# Mutational analysis of a nanobody against a NigD-like protein

The target was a NigD-like C-terminal beta sandwich domain-containing protein from Bacteroidia.

Target sequence: MRRNFYLVWALLVVFASGCSMDNEESEYYQYTLGVVEGNSASTFMIFTDGGERLRPVEFQPTNYEIEEGKRVLARYSVIEESDSETYDYSVKLASISNVLTKQIVVANEEVRDTIGNDPVTINWLSIGNGYLNVDFAFWADSEPHYFDLVLDSTKQDKEGFITLNFHHNAKEDIKYMQYSGLISFPLEMLEDDAADSVKLLFTSKKEDNSIFTKELEYKYGEEE

Starting nanobody, numbered sequentially along the chain: QVQLQESGGGLVQAGGSLTLSCAVSGLISSIHTMGWFRQAPGKEREFVAAINWSTGSTYYTDSVKGRFTISRDNAKNTVFLQMNSLKPEDTAVYYCAAIDFSRSRRMRDPNSYGYWGQGTQVTVSS

Computed backbone of the complex, before any changes:
């Protein structure tokens, strides 16, 4: 049976630059990953990967539809620190967009046959809000590409680590231009309730066919 | 999806040793944790030992620490419970169990385990 793969759209993450280049609109701003809390444009918040709640009180007109629980990338500047018990900062929201969220795929024979192993470049990795965030680059032309994070609990590439393999399926597309993407993967399924954290070994195939590796720690227990 | 079969139970004298085996088949890549539980007549099923399949981390109930060792052989898809210095109190039916990645990870809680073997009897004579 053929596995359905999701279309991955490439999200180009531009370097954090100032606002408009006109002198009157220069403002400090920053990017954050987060999760939307609330369903209303007038009351929603962004719970950031840094553990802070942002309340947008000024924003550019957008077509963005507010939806509780959506994984987002937001660009914002701080207006003031809040005295409220419900949020930490009032912010000016310059932009907001959804981040593709995919579940970790458990390996089996069908997955191994269809997942692909085309090269990919890892730009950065982060863990926040119980997500592993993978920012990557790949060569493409016009066909959809698919990216998945795969787990096989029988593989022990390093003692004490959970190995995660990031796979790229280029669908035989031509390597014409380089694109970037950002995908978030929930990590809750990896939690071990007898521990406050688990160690992860992230792997992917590079353009030169060597293996990229990165050790990460997913902390989900109470701080001591 | 995951099938478990215990073996190695039997009658042994106090102070003796016994090795239990659990053959694992089906979708083995989906296993988060393998565990051993035991149930004596008239008692609730109790946690004995567990091993995180990916990391190899092991956990034991206090009454068996230092006497029992859980281990795995990935090539044979088998989990072992080596039981040394056996006591009459260790007499029970021993069950192999598994938590897959889709379930709660409370490894000491039998309700977290979605797959169970048939059980094997261990009897320790005084």
């Amino acid at each position: 049976m053929r596995r359905n793969f999701y279309l991955v759209w490439a999200l180009l993450v531009v370097f954090a630059s100032g606002c408009s280049m006109d002198n009157e609109e220069s403002e400090y701003y920053q990017y954050t990953l987060g999760v939307v809390e609330g369903n209303s444009a007038s009351t929603f918040m962004i719970f950031t990967d840094g553990g802070e709640r942002l309340r947008p009180v000024e924003f550019q007109p957008t077509n963005y539809e507010i939806e509780e629980g959506k994984r987002v990338l937001a660009r914002y500047s701080v207006i003031e620190e809040s005295d409220s018990e419900t949020y930490d900062y009032s912010v000016k929201l310059a932009s907001i967009s959804n981040v593709l969220t995919k579940q970790i795929v458990v390996a089996n024979e069908e997955v191994r046959d269809t997942i692909g192993n085309d090269p990919v470049t890892i730009n950065w990795l982060s863990i926040g809000n119980g997500y592993l965030n993978v920012d990557f680059a790949f060569w493409a032309d016009s066909e959809p590409h698919y990216f998945d994070l795969v787990l096989d609990s029988t593989k022990q590439d390093k003692e004490g680590f959970i190995t995660l393999n990031f796979h790229h399926n280029a669908k035989e597309d031509i390597k014409y231009m380089q694109y970037s993407g950002l995908i978030s993967f929930p990590l809750e399924m990896l939690e071990d309730d007898a521990a406050d954290s688990v160690k992860l070994l992230f792997t992917s195939k590079k353009e030169d066919n060597s293996i990229f590796t990165k050790e990460l720690e997913y902390k989900y227990g109470e701080e001591e | 999806q995951v099938q478990l079969q215990e073996s190695g139970g039997g009658l042994v004298q106090a102070g003796g040793s016994l090795t239990l085996s659990c053959a694992v088949s089906g979708l083995i890549s989906s296993i988060h944790t393998m565990g051993w539980f035991r149930q004596a007549p008239g008692k609730e099923r109790e946690f004995v030992a567990a091993i995180n399949w990916s990391t190899g981390s092991t956990y034991y109930t206090d009454s068996v620490k230092g006497r029992f060792t859980i281990s795995r052989d990935n090539a044979k898809n088998t989990v072992f419970l080596q039981m040394n210095s056996l006591k009459p109190e260790d007499t029970a039916v021993y069950y192999c169990a598994a938590i897959d990645f889709s379930r709660s990870r409370r490894m000491r809680d039998p309700n977290s385990y979605g797959y169970w073997g048939q059980g094997t009897q261990v009897t320790v004579s005084s």

All structures and effects on binding were predicted computationally rather than measured.

## 1. S54→F and F101→K

Combining S54→F in CDR2 with F101→K in CDR3 was predicted to destabilize the complex severely, so the starting design remained the baseline. Binder S54 had rested against target I162 and made a backbone hydrogen bond to Q156, while binder F101 had packed against target L151, S153, M189 and L190. The variant could not be placed reliably on the target, and this trial alone could not separate the two mutations.

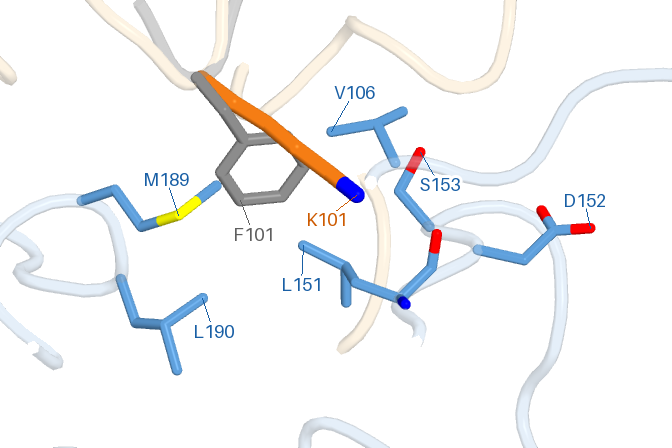
F101→K overlaid on the baseline pose, with the old side chain in gray, the new one in orange and target residues, including L151, M189 and L190, in blue. Each close-up shows one of several predicted models, with close polar atoms joined by dashes; a bond that most other predictions lack is treated as absent in the text.

## 2. R106→K

The CDR3 mutation R106→K was expected to leave affinity essentially unchanged and was not adopted. Lysine kept the backbone hydrogen bond to target D193 but lost arginine's packing against that residue. With the positive charge and main-chain contact preserved, that packing appeared to matter little.

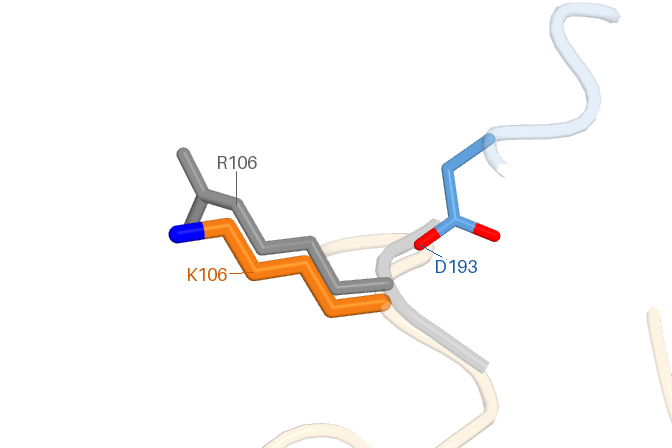
R106→K beside target D193.

## 3. L27→W

With L27→W in CDR1, the nanobody was predicted to bind better, and this variant became the baseline. Leucine had only grazed target A107 and N108, whereas tryptophan lay against V106 and N108 and hydrogen-bonded to the A107 backbone. The indole, with its broad face and NH donor, probably reached this loop more effectively. Nearby, binder S29 exchanged its hydrogen bond to the target A107 backbone for one to D152.

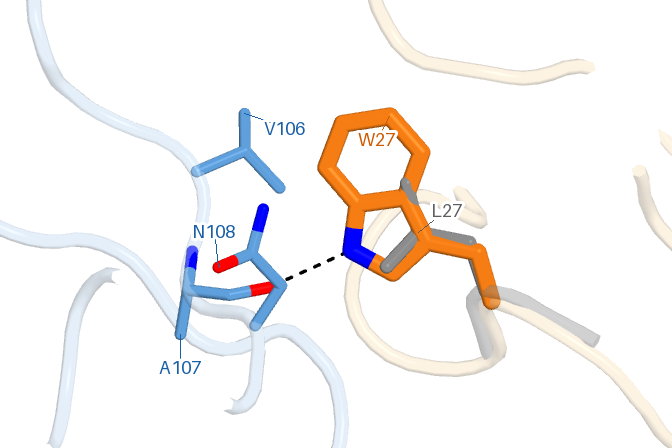
L27→W with target V106, A107 and N108.

## 4. M107→I

M107→I in CDR3 was predicted to stabilize the complex and was carried forward. Methionine had packed against target A194; isoleucine contacted both D192 and A194, with its backbone bonded to D193. The shorter, branched side chain may have seated this target loop more closely. Elsewhere, binder H32, S54 and R105 gained hydrogen bonds to the target backbone, while binder N52 and Y59 lost theirs to target D192, and binder R106 lost its backbone bond to target D193.

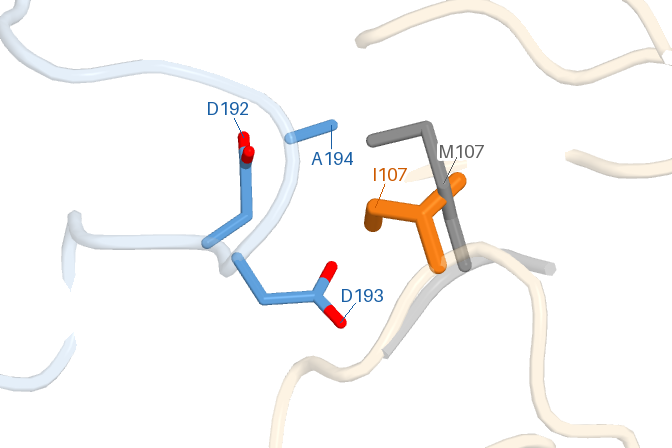
M107→I with target D192, D193 and A194.

## 5. F101→K

On its own, F101→K was expected to reduce affinity sharply and was rejected. The CDR3 phenylalanine had covered a largely hydrophobic patch formed by target V106, L151, S153, M189 and L190. No dependable binding mode emerged with lysine, plausibly because it removed the ring and brought a charge to a nonpolar surface. This mutation could therefore have accounted for the result of trial 1, leaving the effect of S54→F unknown.

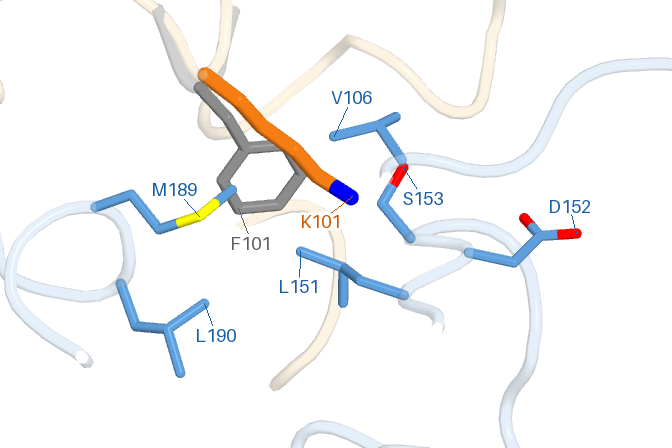
F101→K superimposed on the baseline pose, near target V106, L151, M189 and L190.

## 6. F101→R

The F101→R variant was also predicted to bind far worse, and the baseline stood. Its position on the target was too uncertain to assign new contacts. Although arginine ends in a flat group, that group is charged and strongly hydrated, which probably made it a poor substitute for a phenyl ring against target L151, M189 and L190.

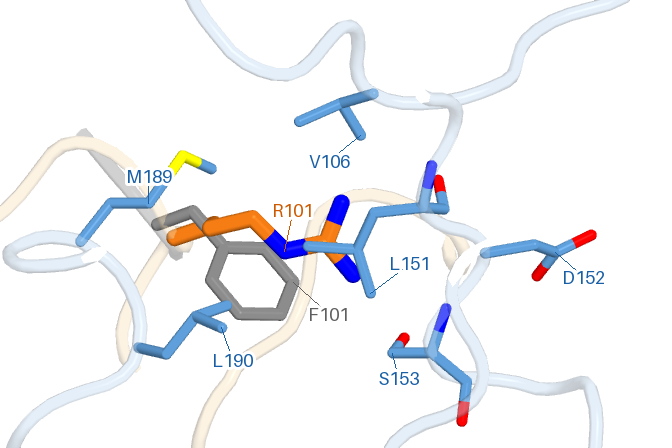
F101→R overlaid on the baseline pose, near target L151, S153, M189 and L190.

## 7. S54→L

In CDR2, S54→L was predicted to destabilize the complex markedly and was discarded. Leucine kept the contacts with target Q156 and I162 and added packing against L151 and S153, but gave up serine's hydrogen bond to the S153 backbone. CDR1 was affected too: binder W27 lost its packing against target V106, and binder S29 bonded to the target A107 backbone instead of D152. The added bulk may have displaced the neighbouring loop.

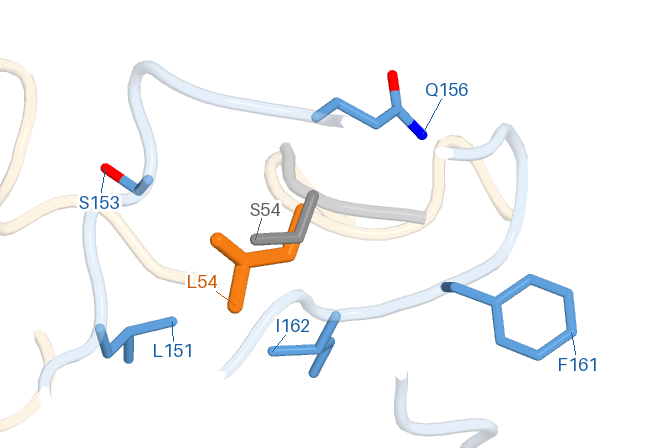
S54→L among target L151, S153, Q156 and I162.

## 8. I28→K and S30→T

Together, the CDR1 mutations I28→K and S30→T were expected to reduce affinity greatly, and neither was kept. Binder I28 had packed against target T154 and made a backbone hydrogen bond to S153, whereas binder S30 had only brushed target V106 and S153. The variant yielded no trustworthy model of the complex, so its contacts could not show which mutation was responsible.

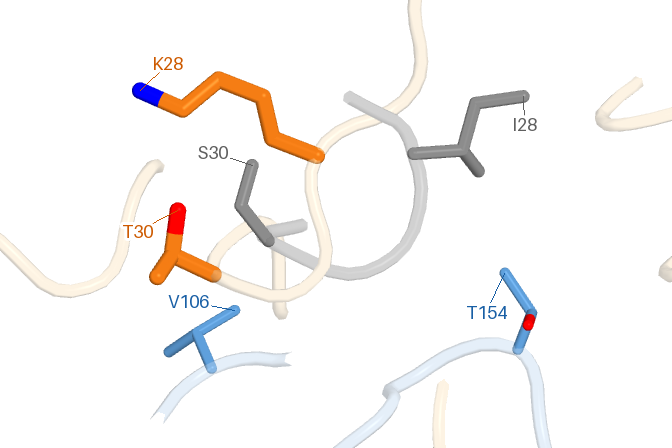
I28→K and S30→T superimposed on the baseline pose, with target V106 and T154.

## 9. S29→H

A nanobody carrying S29→H in CDR1 was predicted to bind much worse and was set aside. Serine had fitted against target A107 and D152, hydrogen-bonding to R112 and D152. Histidine kept the main-chain bonds to S153 and engaged D152 and T154, but no longer A107 or R112. Binder W27 also lost its hold on target V106 and A107, and binder W53 its packing against target T154, suggesting that the ring pushed neighbouring contacts apart.

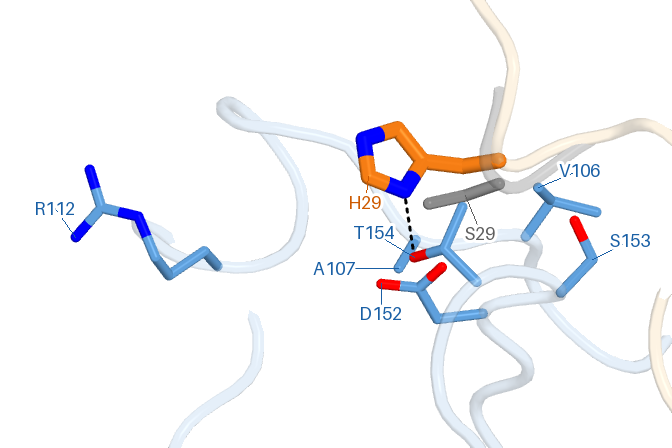
S29→H with target A107, R112, D152, S153 and T154.

## 10. S29→H and R105→Q

Pairing S29→H with R105→Q in CDR3 was predicted to destabilize the complex strongly, and the baseline was retained. Histidine made the same contacts as in trial 9. Binder R105 had hydrogen-bonded to the backbone of target E188, M189, E191 and D193, whereas glutamine made only marginal contact with E191 and D193. A shorter, neutral residue seemed ill suited to this acidic stretch, but its cost was unclear because S29→H alone had been so damaging.

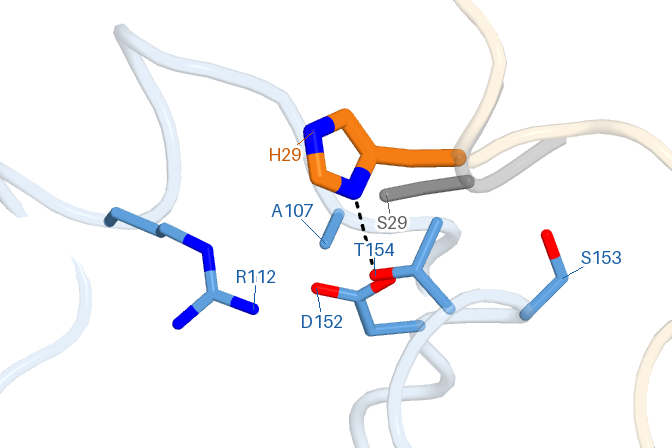
S29→H in the double mutant, with target A107, R112, D152 and T154.

## 11. S29→F

S29→F was likewise expected to reduce affinity substantially and was not retained. Phenylalanine packed against target A107, D152 and T154 but could not replace serine's hydrogen bonds to R112 and D152, and the backbone-to-backbone bond with S153 disappeared. Binder W27 again lost its contacts with target V106 and A107. Polar or not, a ring appeared to fit poorly here.

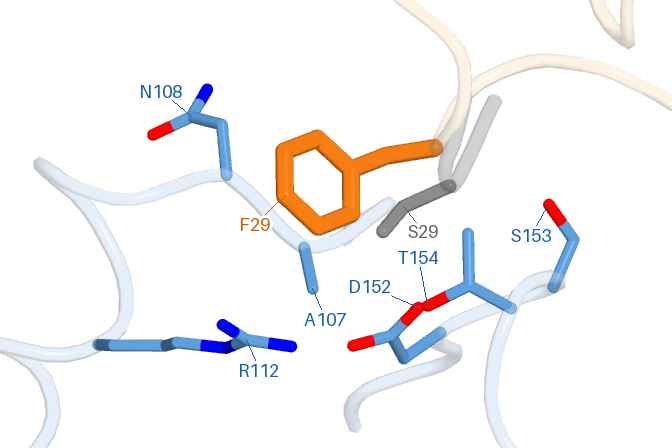
S29→F among target A107, R112, D152, S153 and T154.

## 12. S54→P and R106→K

The combination of S54→P in CDR2 and R106→K in CDR3 was expected to enhance affinity, and both mutations entered the baseline. Proline replaced serine's hydrogen bond to target S153 with packing and preserved the contacts with Q156 and I162. Lysine lay against target D193 as arginine had. The gain came despite the loss of binder H32's bonds to the target backbone and binder W53's packing against target T154.

Because R106→K had been neutral in trial 2, proline was the likelier contributor, although it was not tested alone. Its compact ring may have stiffened the loop and filled a space too small for leucine.

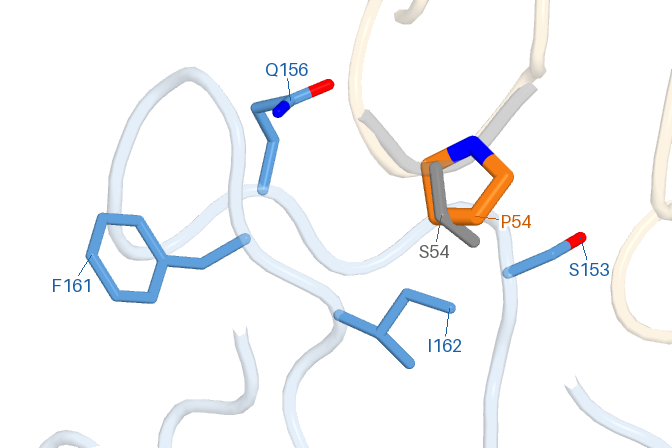
S54→P with target S153, Q156, F161 and I162.

## 13. I31→L

The CDR1 mutation I31→L was predicted to destabilize the complex considerably and was dropped. Both residues made the same backbone hydrogen bond to target S153, so the direct contact did not explain the result. However, binder W27 lost its contacts with target V106 and A107, and binder S29 its bond to target R112. Isoleucine's branching may have supported the shape of CDR1.

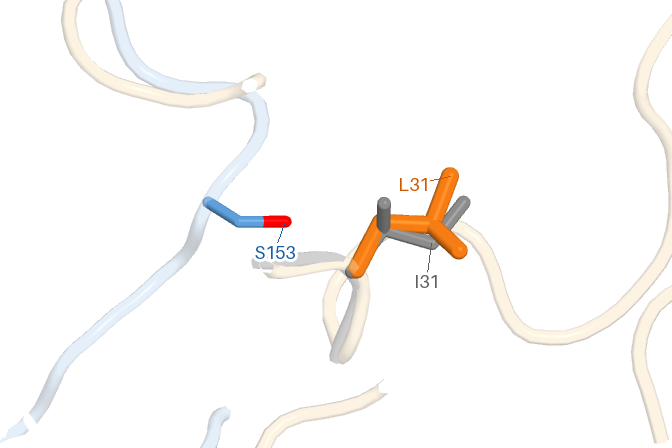
I31→L beside target S153.

## 14. S29→M and R105→K

With S29→M in CDR1 and R105→K in CDR3, the nanobody was predicted to bind worse, and the baseline was unchanged. Methionine packed against target A107, N108 and D152 but lacked serine's bonds to R112 and D152. Lysine still bonded to the backbone of target M189 and D193, yet lost arginine's salt bridge with E188 and its bonds to the E188 and E191 backbone. Either mutation could have contributed. The penalty was smaller than with rings at position 29, perhaps because methionine is flexible.

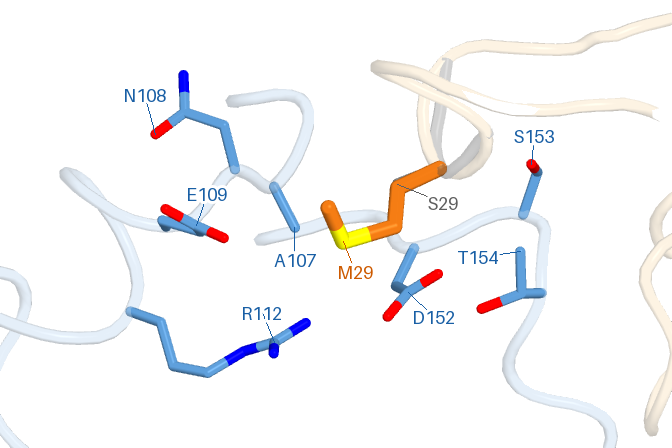
S29→M with target A107, N108, R112 and D152.

## 15. S30→D

Introducing S30→D into CDR1 was expected to reduce affinity steeply, so serine was kept. Both residues only skimmed target V106 and S153, offering no direct explanation. Nearby, binder W27 lost its packing against target V106, and binder S29 lost its packing against target A107 and its bond to R112, though it gained one to the A107 backbone. The carboxylate may have disturbed the loop or been disfavored by the acidic target surface.

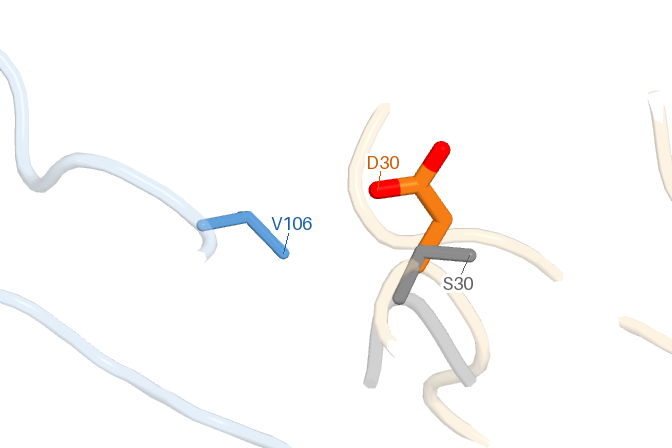
S30→D near target V106.

## 16. F101→K

Repeated on the baseline containing P54 and K106, F101→K was again predicted to make the nanobody bind far worse and was rejected. Phenylalanine had still packed against target L151, S153, M189 and L190, and the lysine variant had no well-defined placement. The intervening mutations apparently had not relieved the dependence on this hydrophobic contact.

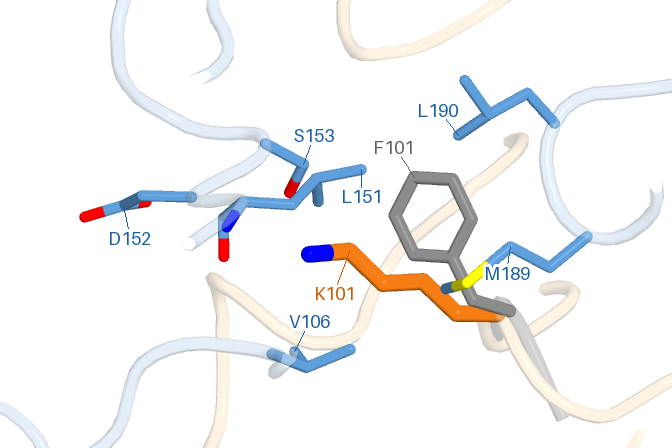
F101→K overlaid on the baseline pose, with target L151, S153, M189 and L190.

## 17. Y59→H

The CDR2 variant Y59→H was predicted to bind about as well as the baseline and was not adopted. Histidine rested against target A194 just as tyrosine had, suggesting that either ring could supply this contact.

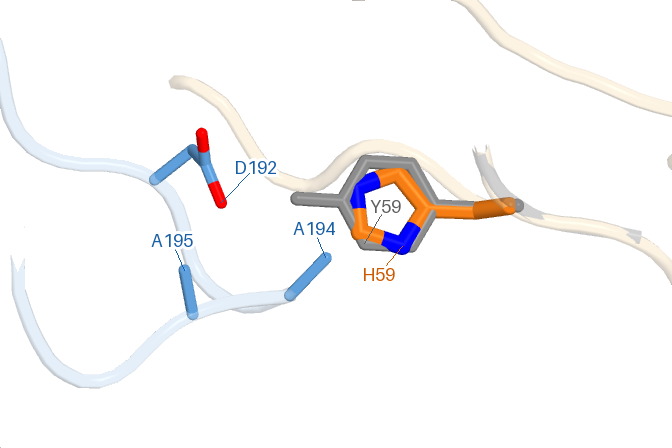
Y59→H with target D192, A194 and A195.

## The best design and the target's preferences

The best design combined L27→W, S54→P, R106→K and M107→I. It was predicted to bind far better than the starting nanobody, and its interface was modelled with confidence.

Final sequence: QVQLQESGGGLVQAGGSLTLSCAVSGWISSIHTMGWFRQAPGKEREFVAAINWPTGSTYYTDSVKGRFTISRDNAKNTVFLQMNSLKPEDTAVYYCAAIDFSRSRKIRDPNSYGYWGQGTQVTVSS

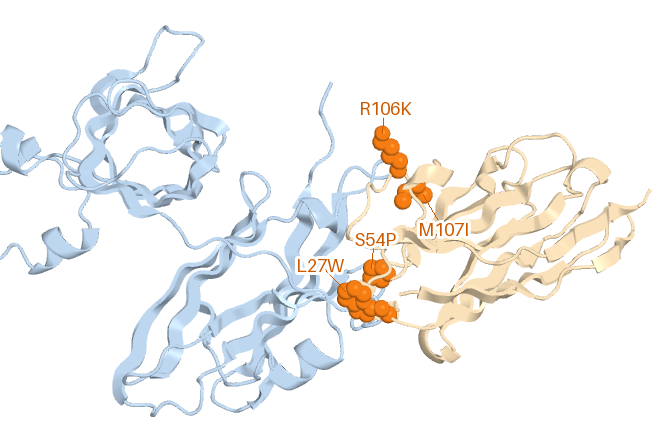
The final complex, with the target in pale blue, the binder in pale orange and the side chains that differ from the start as orange spheres.

In CDR1, the predictions favored a large aromatic hydrogen-bond donor at binder position 27, against target V106 to N108, and a small hydroxyl side chain at binder position 29, bonded to target R112 and D152. This loop also held target S153 through its backbone and tolerated little other change. Rings at position 29, S30→D, I31→L and the pairing of I28→K with S30→T were all strongly disfavored.

In CDR2, the models preferred a compact residue at position 54, beside target S153 and I162: proline was present in the best design, whereas leucine was heavily penalized. Binder position 59 accepted either tyrosine or histidine.

In CDR3, the predictions favored phenylalanine at position 101, against target L151, M189 and L190, and a branched aliphatic residue at binder position 107, against target D192 and A194. Arginine at binder position 105 appeared to suit the acidic stretch from target E188 to D193, although it was never mutated alone, while binder position 106 accepted arginine or lysine. The change most consistently disfavored was a positive charge at position 101, where the target presented a hydrophobic patch despite the acidic residues nearby.